# Lecture Notes: A Minibinder Against an ANTAR Domain-Containing Protein

The target is an ANTAR domain-containing protein from Actinomycetes.

Target sequence: MSGVVHRMGVFKELDLALGATSDEEKRLRLAVDAATSLVAHCCHAGFTVNDGGTLTTRASSDEVVRVANDLQQELGEGPCLDVMRDQDTLVSPDLQHDERWPRWGPRVHAELGAGSMISVLVHTDAGSYGALSLYAARRVRFESDDVAIAQTLAAHLAMVVAAGRESDQLGRAVHNRTIIGQAQGILMERLDVDAAQAFDYLRRVSSTSNRKLSDVAAEIARTRVLPDATVHQG

Starting binder sequence: DSTREEIFERLFESFESFLEELEERANNGSESNFIAFLEILWILMALFARTGGDPEEREKLRKRLRELIRQFAKFRKRERRRRR

Backbone model:
């Protein structure tokens, strides 16, 4: 335990000296750069997400990854699609002749010069976030170390994305509570009611208008106008 | 440059020592321990990706880092088996 705490203190100092540890986009780029630096023959790497049925490249070393993803989307086949659907890690030593992707593989080989690849699912227990893909120009038999590097980077990417989503969810929750409180304050002032009565008013407007409570509250806070001001006062 | 090499050496030794400590204790390893290992490896990989300098020294660091990742992967695989 004490050794772990000491080592974490040293790493925290190094993290601060690197100057970019909280910036999600920079961390995604660093993972992609690490892949091309550490995996022999890897000349293209990228992180791809499935955004509402569309493959989106979140970070990449170059345009090859984006075009390869566009082709997967166009053809409805490819390693990113397979990894996100039902696989953890896919390795192809020969994209030109891989029977798993008889249309996509020959196309990326011919058009982009890709000969082999690794694709790794980026996920946590909470869900799947995307795929990390590594490409080599030649037909290369990737070693177990290469796969381990890719899987380690994918695990880190999962932590980066999960932390970002948690922060976004928390930020939205705080914003919603703040805006609801502002609307309550306006109602308390305008109607001379307590906080519970103001909240009940917001709930009733939300229910009768079939709108989210936070949306009703946001409108009141922005306009300073009560939704039923004329009816309420009459 | 010698400061950069000193930082890498300290990180490599810390990671190796920590991994040996966990293996000796025969701990099942908590998720926080594996997360800590992953963060240490990430810092090493990020520093390596940013490191230029002498090509021979860079290749030495690359090989050493790949060996650490191999050791981590073996440890992770054994921990999964124990949990089953």
């Amino acid at each position: 335990m004490s050794g772990v705490v000491h080592r974490m203190g040293v790493f925290k100092e190094l993290d601060l000296a690197l100057g970019a540890t909280s910036d999600e986009e920079k961390r995604l780029r660093l993972a992609v750069d690490a892949a091309t630096s550490l995996v022999a023959h890897c000349c293209h790497a990228g992180f791809t997400v499935n955004d509402g049925g569309t493959l989106t490249t979140r970070a990449s070393s170059d345009e090859v990854v984006r075009v390869a993803n566009d082709l997967q989307q166009e053809l409805g086949e490819g390693p990113c699609l397979d990894v996100m659907r039902d696989q953890d890690t896919l390795v192809s030593p020969d994209l030109q002749h891989d029977e798993r992707w008889p249309r996509w593989g020959p196309r990326v080989h011919a058009e982009l010069g890709a000969g082999s690849m690794i694709s790794v699912l980026v996920h946590t227990d909470a869900g799947s976030y995307g795929a990390l893909s590594l490409y080599a120009a030649r037909r290369v038999r990737f070693e177990s170390d290469d796969v381990a590097i890719a899987q380690t980077l994918a695990a880190h990417l999962a932590m980066v994305v999960a932390a970002g989503r948690e922060s976004d969810q928390l930020g939205r929750a705080v914003h919603n509570r703040t805006i609801i409180g502002q609307a309550q304050g306006i109602l308390m002032e305008r109607l001379d009611v307590d906080a519970a009565q103001a909240f009940d008013y917001l709930r009733r407007v939300s229910s009768t208008s079939n709108r989210k409570l936070s949306d009703v509250a946001a409108e009141i806070a922005r306009t300073r106008v009560l939704p039923d001001a004329t009816v309420h006062q009459g | 440059d010698s400061t950069r090499e000193e930082i890498f050496e300290r990180l490599f030794e810390s990671f190796e020592s920590f991994l040996e400590e966990l293996e000796e204790r025969a701990n099942n390893g908590s998720e926080s321990n594996f997360i800590a290992f992953l963060e240490i490896l990430w810092i090493l990989m990020a520093l390596f990706a940013r490191t230029g300098g002498d090509p021979e020294e860079r290749e030495k660091l690359r090989k050493r880092l790949r060996e650490l990742i191999r050791q981590f992967a073996k440890f992770r695989k054994r921990e999964r088996r124990r949990r089953r």

Every structure and every binding effect discussed here is computed; none has been measured.

## Trial 1: Arg10→Gly / Leu47→Met

The starting design is the first best design so far. In binder helix 1, Arg10 only grazes target Val10. In helix 2, Leu47 sits against target Leu18.

So, the Arg10→Gly / Leu47→Met variant versus the best design so far: the two are predicted to bind about the same. Gly10 has no steady contact, and Met47 rests on target Leu14 instead. Leu and Met are both nonpolar and similar in size, which may be why little changes. The starting design stays in place.

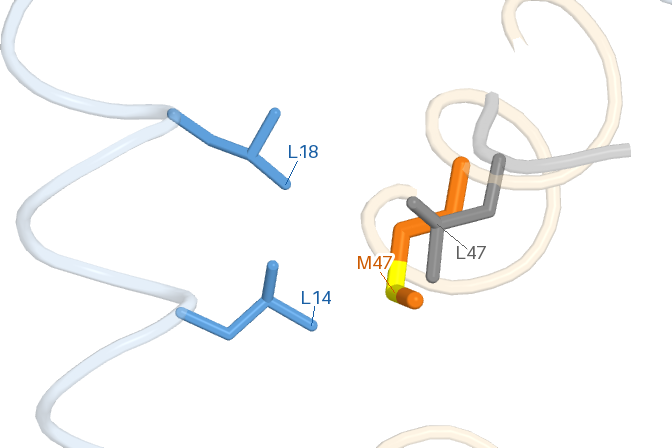
Close-up of Leu47→Met with target Leu14 and Leu18; the old side chain is gray, the new one orange and the target's residues blue. In every panel, a dashed line is a polar contact in that particular model; only those that persist from model to model count as bonds in the text.

## Trial 2: Ile43→Ala / Ile69→Val

Binder Ile43, in helix 2, touches target Phe11. Ile69, in helix 3, touches target Ile149.

The sequence containing Ile43→Ala / Ile69→Val is predicted to bind the target more tightly. Ala43 loses its steady contact, while Val69 keeps Ile149 and adds target Ala148. Val is smaller than Ile yet still nonpolar, so it plausibly suits this surface. The contacts do not show which replacement helps. Both are carried forward.

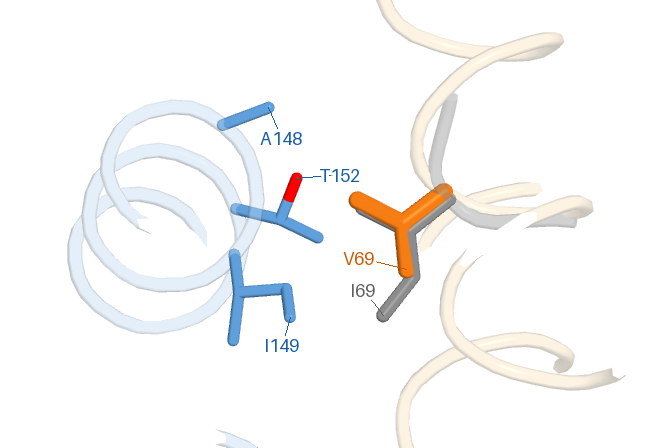
Close-up of Ile69→Val with target Ala148, Ile149 and Thr152.

## Trial 3: Gly29→Ala / Met45→Ile

Gly29 lies in a binder loop without steady target contact. Met45, in helix 2, is buried against target Leu38 and Leu153.

Modeling suggests that, upon Gly29→Ala / Met45→Ile, the binder loses affinity for the target. The model settles on no reliable placement, so new contacts cannot be read. Ile is as nonpolar as Met but shaped differently, and a poorer fit is one possible reason. The trial 2 design remains the best so far.

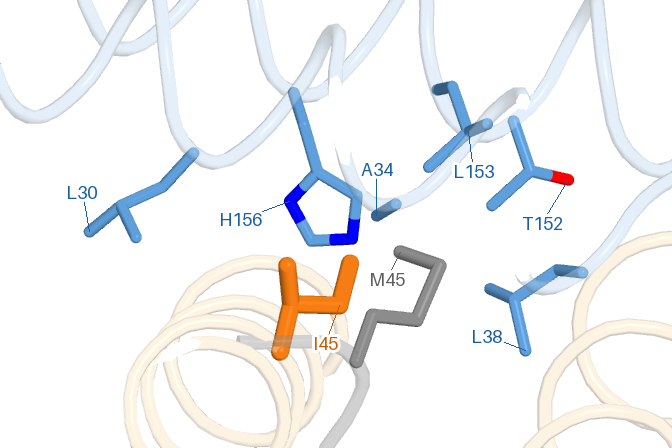
Close-up of Met45→Ile with target Leu30, Ala34, Leu38, Thr152, Leu153 and His156.

## Trial 4: Leu11→Tyr / Ser14→Asp

Both positions are in binder helix 1. Leu11 lies against target Phe11 and Leu14, and Ser14 against target Arg7.

Entry Leu11→Tyr / Ser14→Asp — predicted effect: unfavorable for binding. The variant's position on the target is too uncertain to list contacts. Asp14 carries a charge opposite to Arg7's, so charge alone would not predict a loss there; the larger, partly polar Tyr11 may fit poorly, though the pair cannot be separated. Neither replacement is kept.

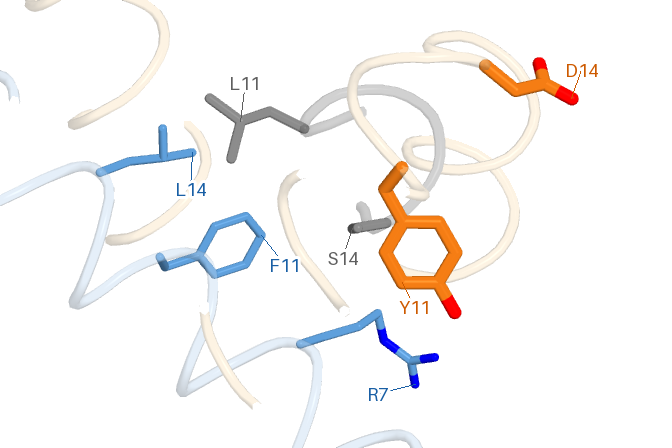
Close-up of Leu11→Tyr and Ser14→Asp, laid onto the earlier design's pose, with target Arg7, Phe11 and Leu14.

## Trial 5: Met45→Ile / Phe48→Leu

Met45 returns, again starting from its contacts with target Leu38 and Leu153. One helical turn along, Phe48 covers target Ser37 and Leu38.

So, the Met45→Ile / Phe48→Leu variant versus the best design so far: the variant is predicted to bind much more weakly. No dependable pose emerges. Leu is smaller than Phe and lacks its aromatic ring, so it probably covers less of the target. The best design so far is unchanged.

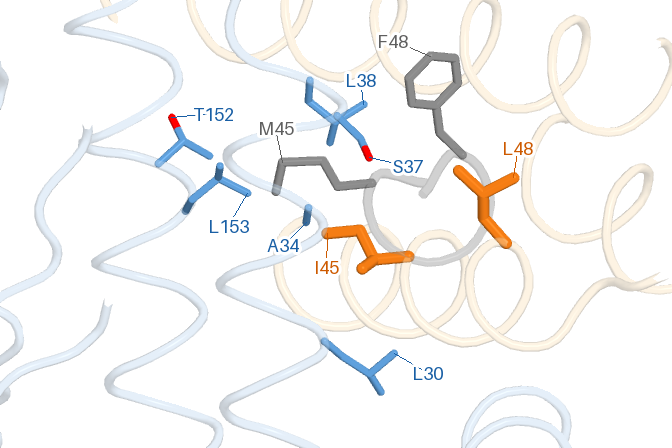
Close-up of Met45→Ile and Phe48→Leu with target Leu30, Ala34, Ser37, Leu38, Thr152 and Leu153.

## Trial 6: Leu38→Glu / Ala46→Leu

Binder Leu38, in helix 2, touches target Thr152, Ala155 and Met159. Ala46, in the same helix, has no steady contact.

The sequence containing Leu38→Glu / Ala46→Leu is predicted to bind the target more loosely. Its contacts cannot be read with confidence. A negative charge beside Ala155 and Met159 is a likely burden, although the bulkier Leu46 may also contribute. Leu38 and Ala46 stay.

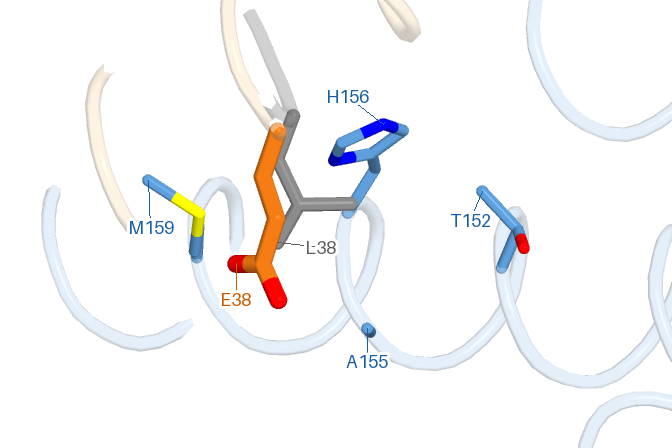
Close-up of Leu38→Glu with target Thr152, Ala155, His156 and Met159.

## Trial 7: Leu65→Trp / Arg70→Lys

Both residues are in binder helix 3. Leu65 touches target Leu38, and Arg70 forms a salt bridge with target Asp145.

Modeling suggests that, upon Leu65→Trp / Arg70→Lys, the binder loses a large amount of affinity for the target. The predicted placement is unreliable. Lys keeps Arg's positive charge, whereas Trp is far larger than Leu, so crowding near Leu38 is a reasonable suspicion, not a proven cause. The trial 2 design still leads.

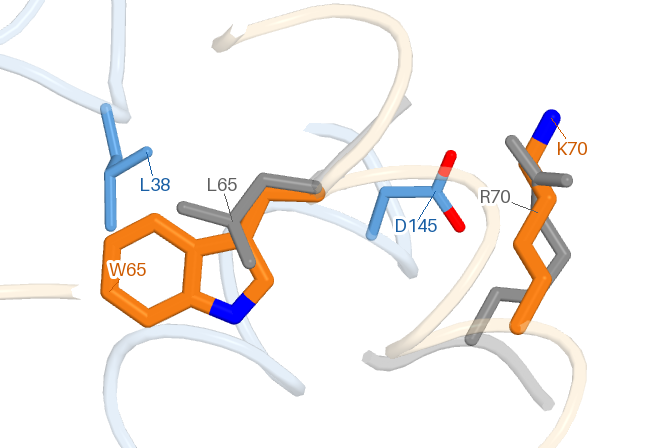
Close-up of Leu65→Trp and Arg70→Lys, laid onto the earlier design's pose, with target Leu38 and Asp145.

## Trial 8: Glu21→Arg / Arg50→Phe

Glu21, in binder helix 1, forms a salt bridge with target Arg7. Arg50, in helix 2, hydrogen-bonds to the backbone of target Leu18 and also touches Leu18 and Leu30.

Entry Glu21→Arg / Arg50→Phe — predicted effect: strongly unfavorable for binding. The new contacts are unresolved. Arg21 would place like charges near each other, and Phe50 has no polar side-chain group to replace the hydrogen bond; either could matter. Both original residues are retained.

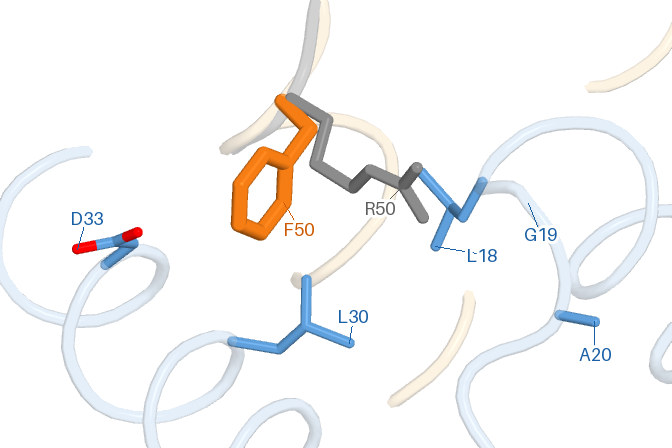
Close-up of Arg50→Phe with target Leu18, Gly19, Ala20, Leu30 and Asp33.

## Trial 9: Ile40→Leu / Ala49→Pro

Both positions are in binder helix 2. Ile40 touches target Phe11, and Ala49 touches target Asp33 and Ala34.

So, the Ile40→Leu / Ala49→Pro variant versus the best design so far: they are predicted to bind about the same. Leu40 keeps Phe11; Pro49 keeps Asp33 and exchanges Ala34 for Ser37. Arg50 gains a salt bridge with Asp33 while Glu21 loses the one with Arg7, an exchange that may balance out. Neither replacement is carried forward.

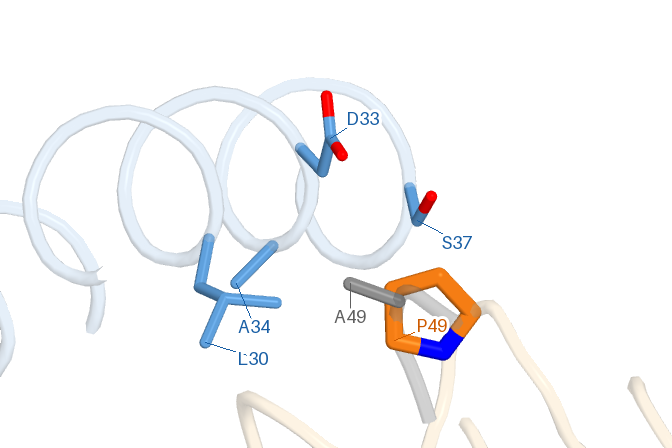
Close-up of Ala49→Pro with target Leu30, Asp33, Ala34 and Ser37.

## Trial 10: Glu21→Val / Leu38→Ile

Glu21 again starts from its salt bridge with target Arg7, and Leu38 from its contacts with target Thr152, Ala155 and Met159.

The sequence containing Glu21→Val / Leu38→Ile is predicted to bind the target more loosely. No trustworthy set of contacts follows. Val21 cannot pair with Arg7, but trial 9 lost that salt bridge without a predicted penalty, so the cause stays open. The best design so far keeps Glu21 and Leu38.

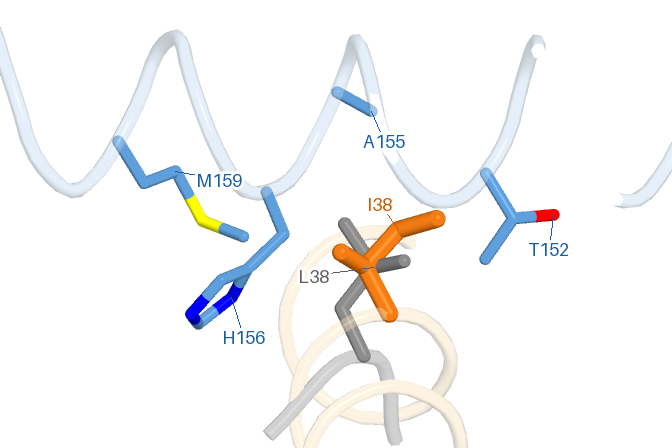
Close-up of Leu38→Ile with target Thr152, Ala155, His156 and Met159.

## Trial 11: Trp42→Met / Ala49→Met

In binder helix 2, Trp42 touches target Leu30, Ala31 and Leu153 and hydrogen-bonds to His156. Ala49 touches target Asp33 and Ala34.

Modeling suggests that, upon Trp42→Met / Ala49→Met, the binder gains affinity for the target. Met42 keeps Leu30, Leu153 and His156 but gives up Ala31 and the hydrogen bond. Met49 keeps its partners and adds Leu30 and Ser37, probably because it is larger than Ala. Contacts from Ile7 to Leu14, Ser14 to Arg7 and Phe48 to Ser37 disappear. Both replacements are carried forward, their separate shares unknown.

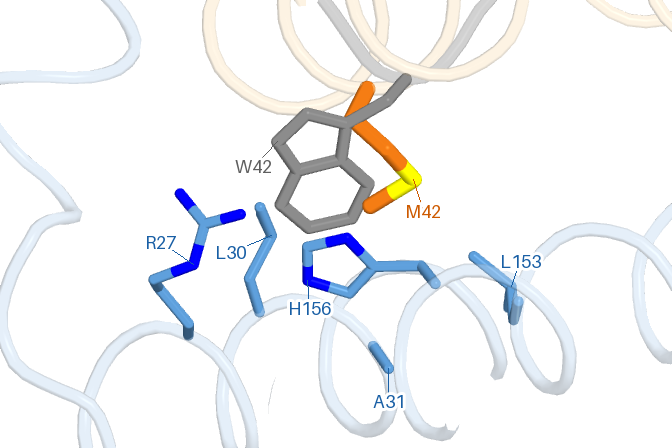
Close-up of Trp42→Met with target Arg27, Leu30, Ala31, Leu153 and His156.

## Trial 12: Ser32→Glu / Ile35→Glu

Both residues are near the start of binder helix 2. Ser32 has no steady contact, and Ile35 touches target Met159.

Entry Ser32→Glu / Ile35→Glu — predicted effect: strongly favorable for binding. Glu32 now touches target Val4, and Glu35 still touches Met159. In helix 1, Ile7 reaches target Leu16, and Arg10 contacts Glu13 and hydrogen-bonds to the backbone of Gly9; Glu21 loses its salt bridge with Arg7. Arg10 and Glu13 have opposite charges, which may help, but the contacts do not fully explain so large a gain. This variant becomes the best design so far.

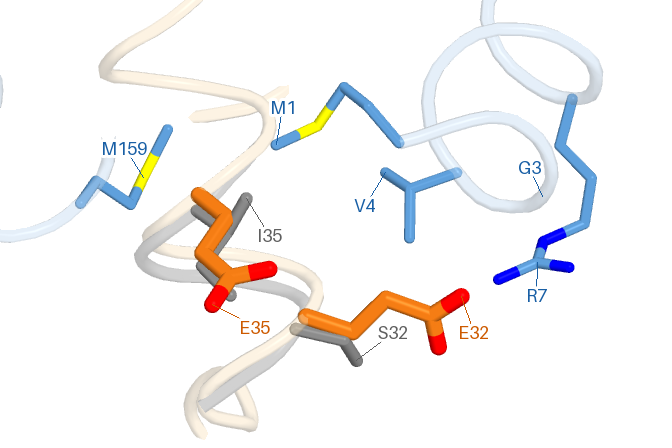
Close-up of Ser32→Glu and Ile35→Glu with target Met1, Gly3, Val4, Arg7 and Met159.

## Trial 13: Glu31→Lys / Ala73→Gln

Binder Glu31, in helix 2, has no steady contact. Ala73, in helix 3, brushes target Ala148.

So, the Glu31→Lys / Ala73→Gln variant versus the best design so far: the variant is predicted to bind more weakly. Lys31 remains without a partner. Gln73 settles against Ala148 and hydrogen-bonds to Thr152, yet the whole pose shifts: Ile7 leaves Glu13 and Leu16, and Arg10 loses its hydrogen bond to Gly9. These losses may outweigh the local gain. The trial 12 design stands.

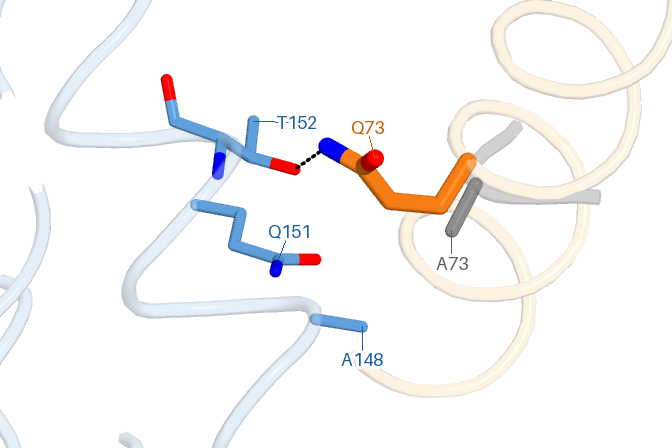
Close-up of Ala73→Gln with target Ala148, Gln151 and Thr152.

## Trial 14: Leu47→Phe / Arg76→Gln

Leu47, in binder helix 2, now sits against target Ala17. Arg76, in helix 3, lightly touches target Gln151, Thr152 and Ala155.

The sequence containing Leu47→Phe / Arg76→Gln is predicted to bind the target far more loosely. Phe47 merely grazes Ala17, and Gln76 grazes only Ala155. The pose shifts, with the same helix 1 losses as in trial 13. The larger Phe may be hard to accommodate beside Ala17, though Arg76→Gln is not ruled out. Neither is kept.

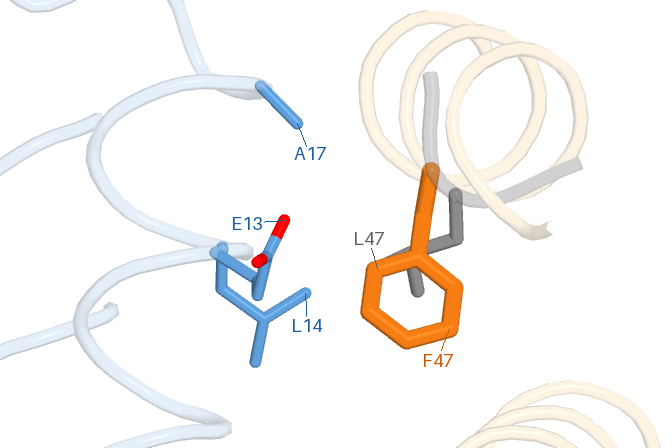
Close-up of Leu47→Phe, with the old binder laid onto the new pose, and target Glu13, Leu14 and Ala17.

## Trial 15: Glu31→Lys / Glu39→Ser

Glu31 has no steady partner. Glu39, also in binder helix 2, touches target Met1, Leu14 and Leu18 and forms a salt bridge with target Arg27.

Modeling suggests that, upon Glu31→Lys / Glu39→Ser, the binder loses affinity for the target. Lys31 grazes target Asp125, and Ser39 grazes Met159. Glu21 regains its salt bridge with Arg7, while Ile7 loses Leu16 and Arg10 loses Gly9 and Glu13. Uncharged Ser39 cannot replace the salt bridge to Arg27, a likely part of the loss. Both Glu residues remain.

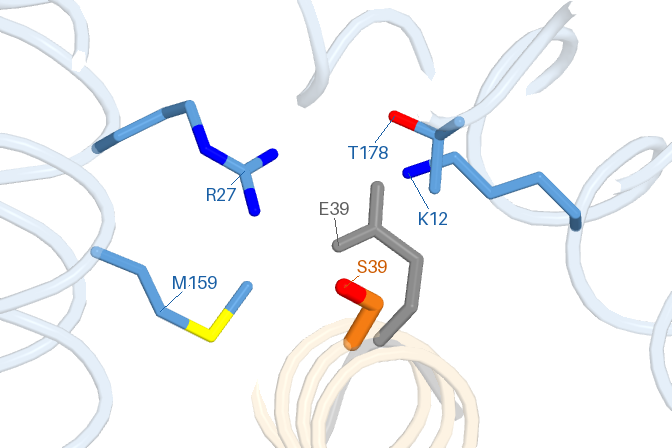
Close-up of Glu39→Ser, with the old binder laid onto the new pose, and target Lys12, Arg27, Met159 and Thr178.

## Trial 16: Ala43→Ser / Arg76→Lys

Ala43, in binder helix 2, touches target Leu18. Arg76, in helix 3, lightly touches target Gln151, Thr152 and Ala155.

Entry Ala43→Ser / Arg76→Lys — predicted effect: unfavorable for binding. Ser43 hydrogen-bonds to target Asp15 instead of touching Leu18, and Lys76 grazes only Ala155. Ser14 and Ile40 gain Phe11, and Glu21 regains Arg7, but Ile7 loses Glu13 and Leu16, and Arg10 loses its hydrogen bond to Gly9. Polar Ser may suit the site near Leu18 less well than Ala. The replacements are not carried forward.

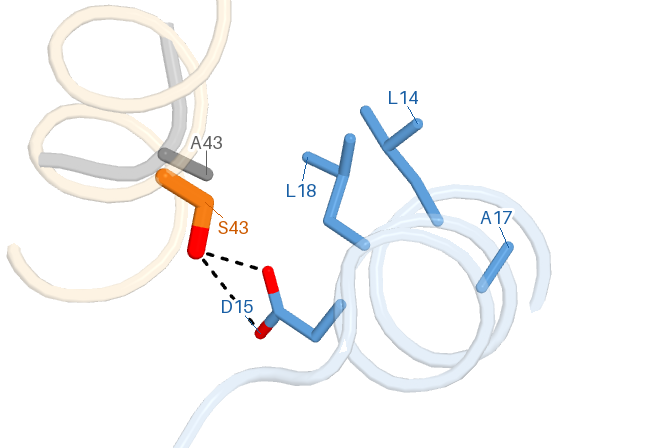
Close-up of Ala43→Ser with target Leu14, Asp15, Ala17 and Leu18.

## The Overall Best Design

The overall best is the trial 12 design, predicted to bind far more tightly than the starting design. It carries Ser32→Glu, Ile35→Glu, Trp42→Met, Ala43 in place of Ile, Ala49→Met and Ile69→Val.

Final binder sequence: DSTREEIFERLFESFESFLEELEERANNGSEENFEAFLEILMALMALFMRTGGDPEEREKLRKRLRELVRQFAKFRKRERRRRR

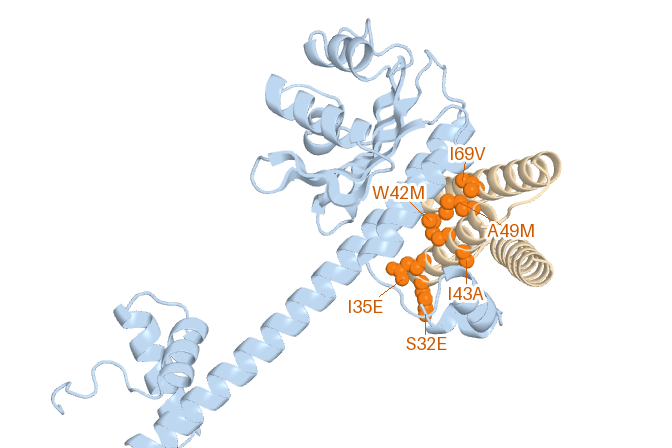
The whole final complex, with the target in pale blue, the binder in pale orange and the side chains that differ from the start as orange spheres.

## What This Target Wants From a Binder

The predictions favor a nonpolar core along binder helix 2. Leu38 faces target Ala155 and Met159, and both Glu and Ile there accompany losses. Met45 lies among target Ala34, Leu38 and Leu153; Ile fails to match it in two different pairings. Phe48 covers Ser37 and Leu38, and its one tested replacement, Leu, comes with a large loss. Met at 42 and 49 is favored as a pair. Position 47 appears to tolerate Met but not the larger Phe, and Ala43 seems preferable to Ser; these readings all come from paired replacements.

Charge is favored where it has a partner. Glu39 pairs with target Arg27, Arg70 with Asp145, and Arg66 with Glu143 and Asp146. Arg50 and Arg62 hydrogen-bond to the target's backbone, at Ala17 and at Ser37 and Leu38 respectively. Arg62 and Arg66 were never varied, so their importance is inferred from contacts alone. Glu32 and Glu35 are favored together, for reasons the contacts leave partly open. In helix 3, Leu65 and Val69 supply modest nonpolar side chains.

In helix 1, Ile7 and Arg10 deserve watching: each variant of the final design that weakens their contacts is also predicted to bind less well. That is an association, not proof, but it cautions against judging a replacement only by its own new contacts. The predictions advise against adding charge at position 38, large aromatics at 47 or 65, or removing the charged groups at 39 and 50.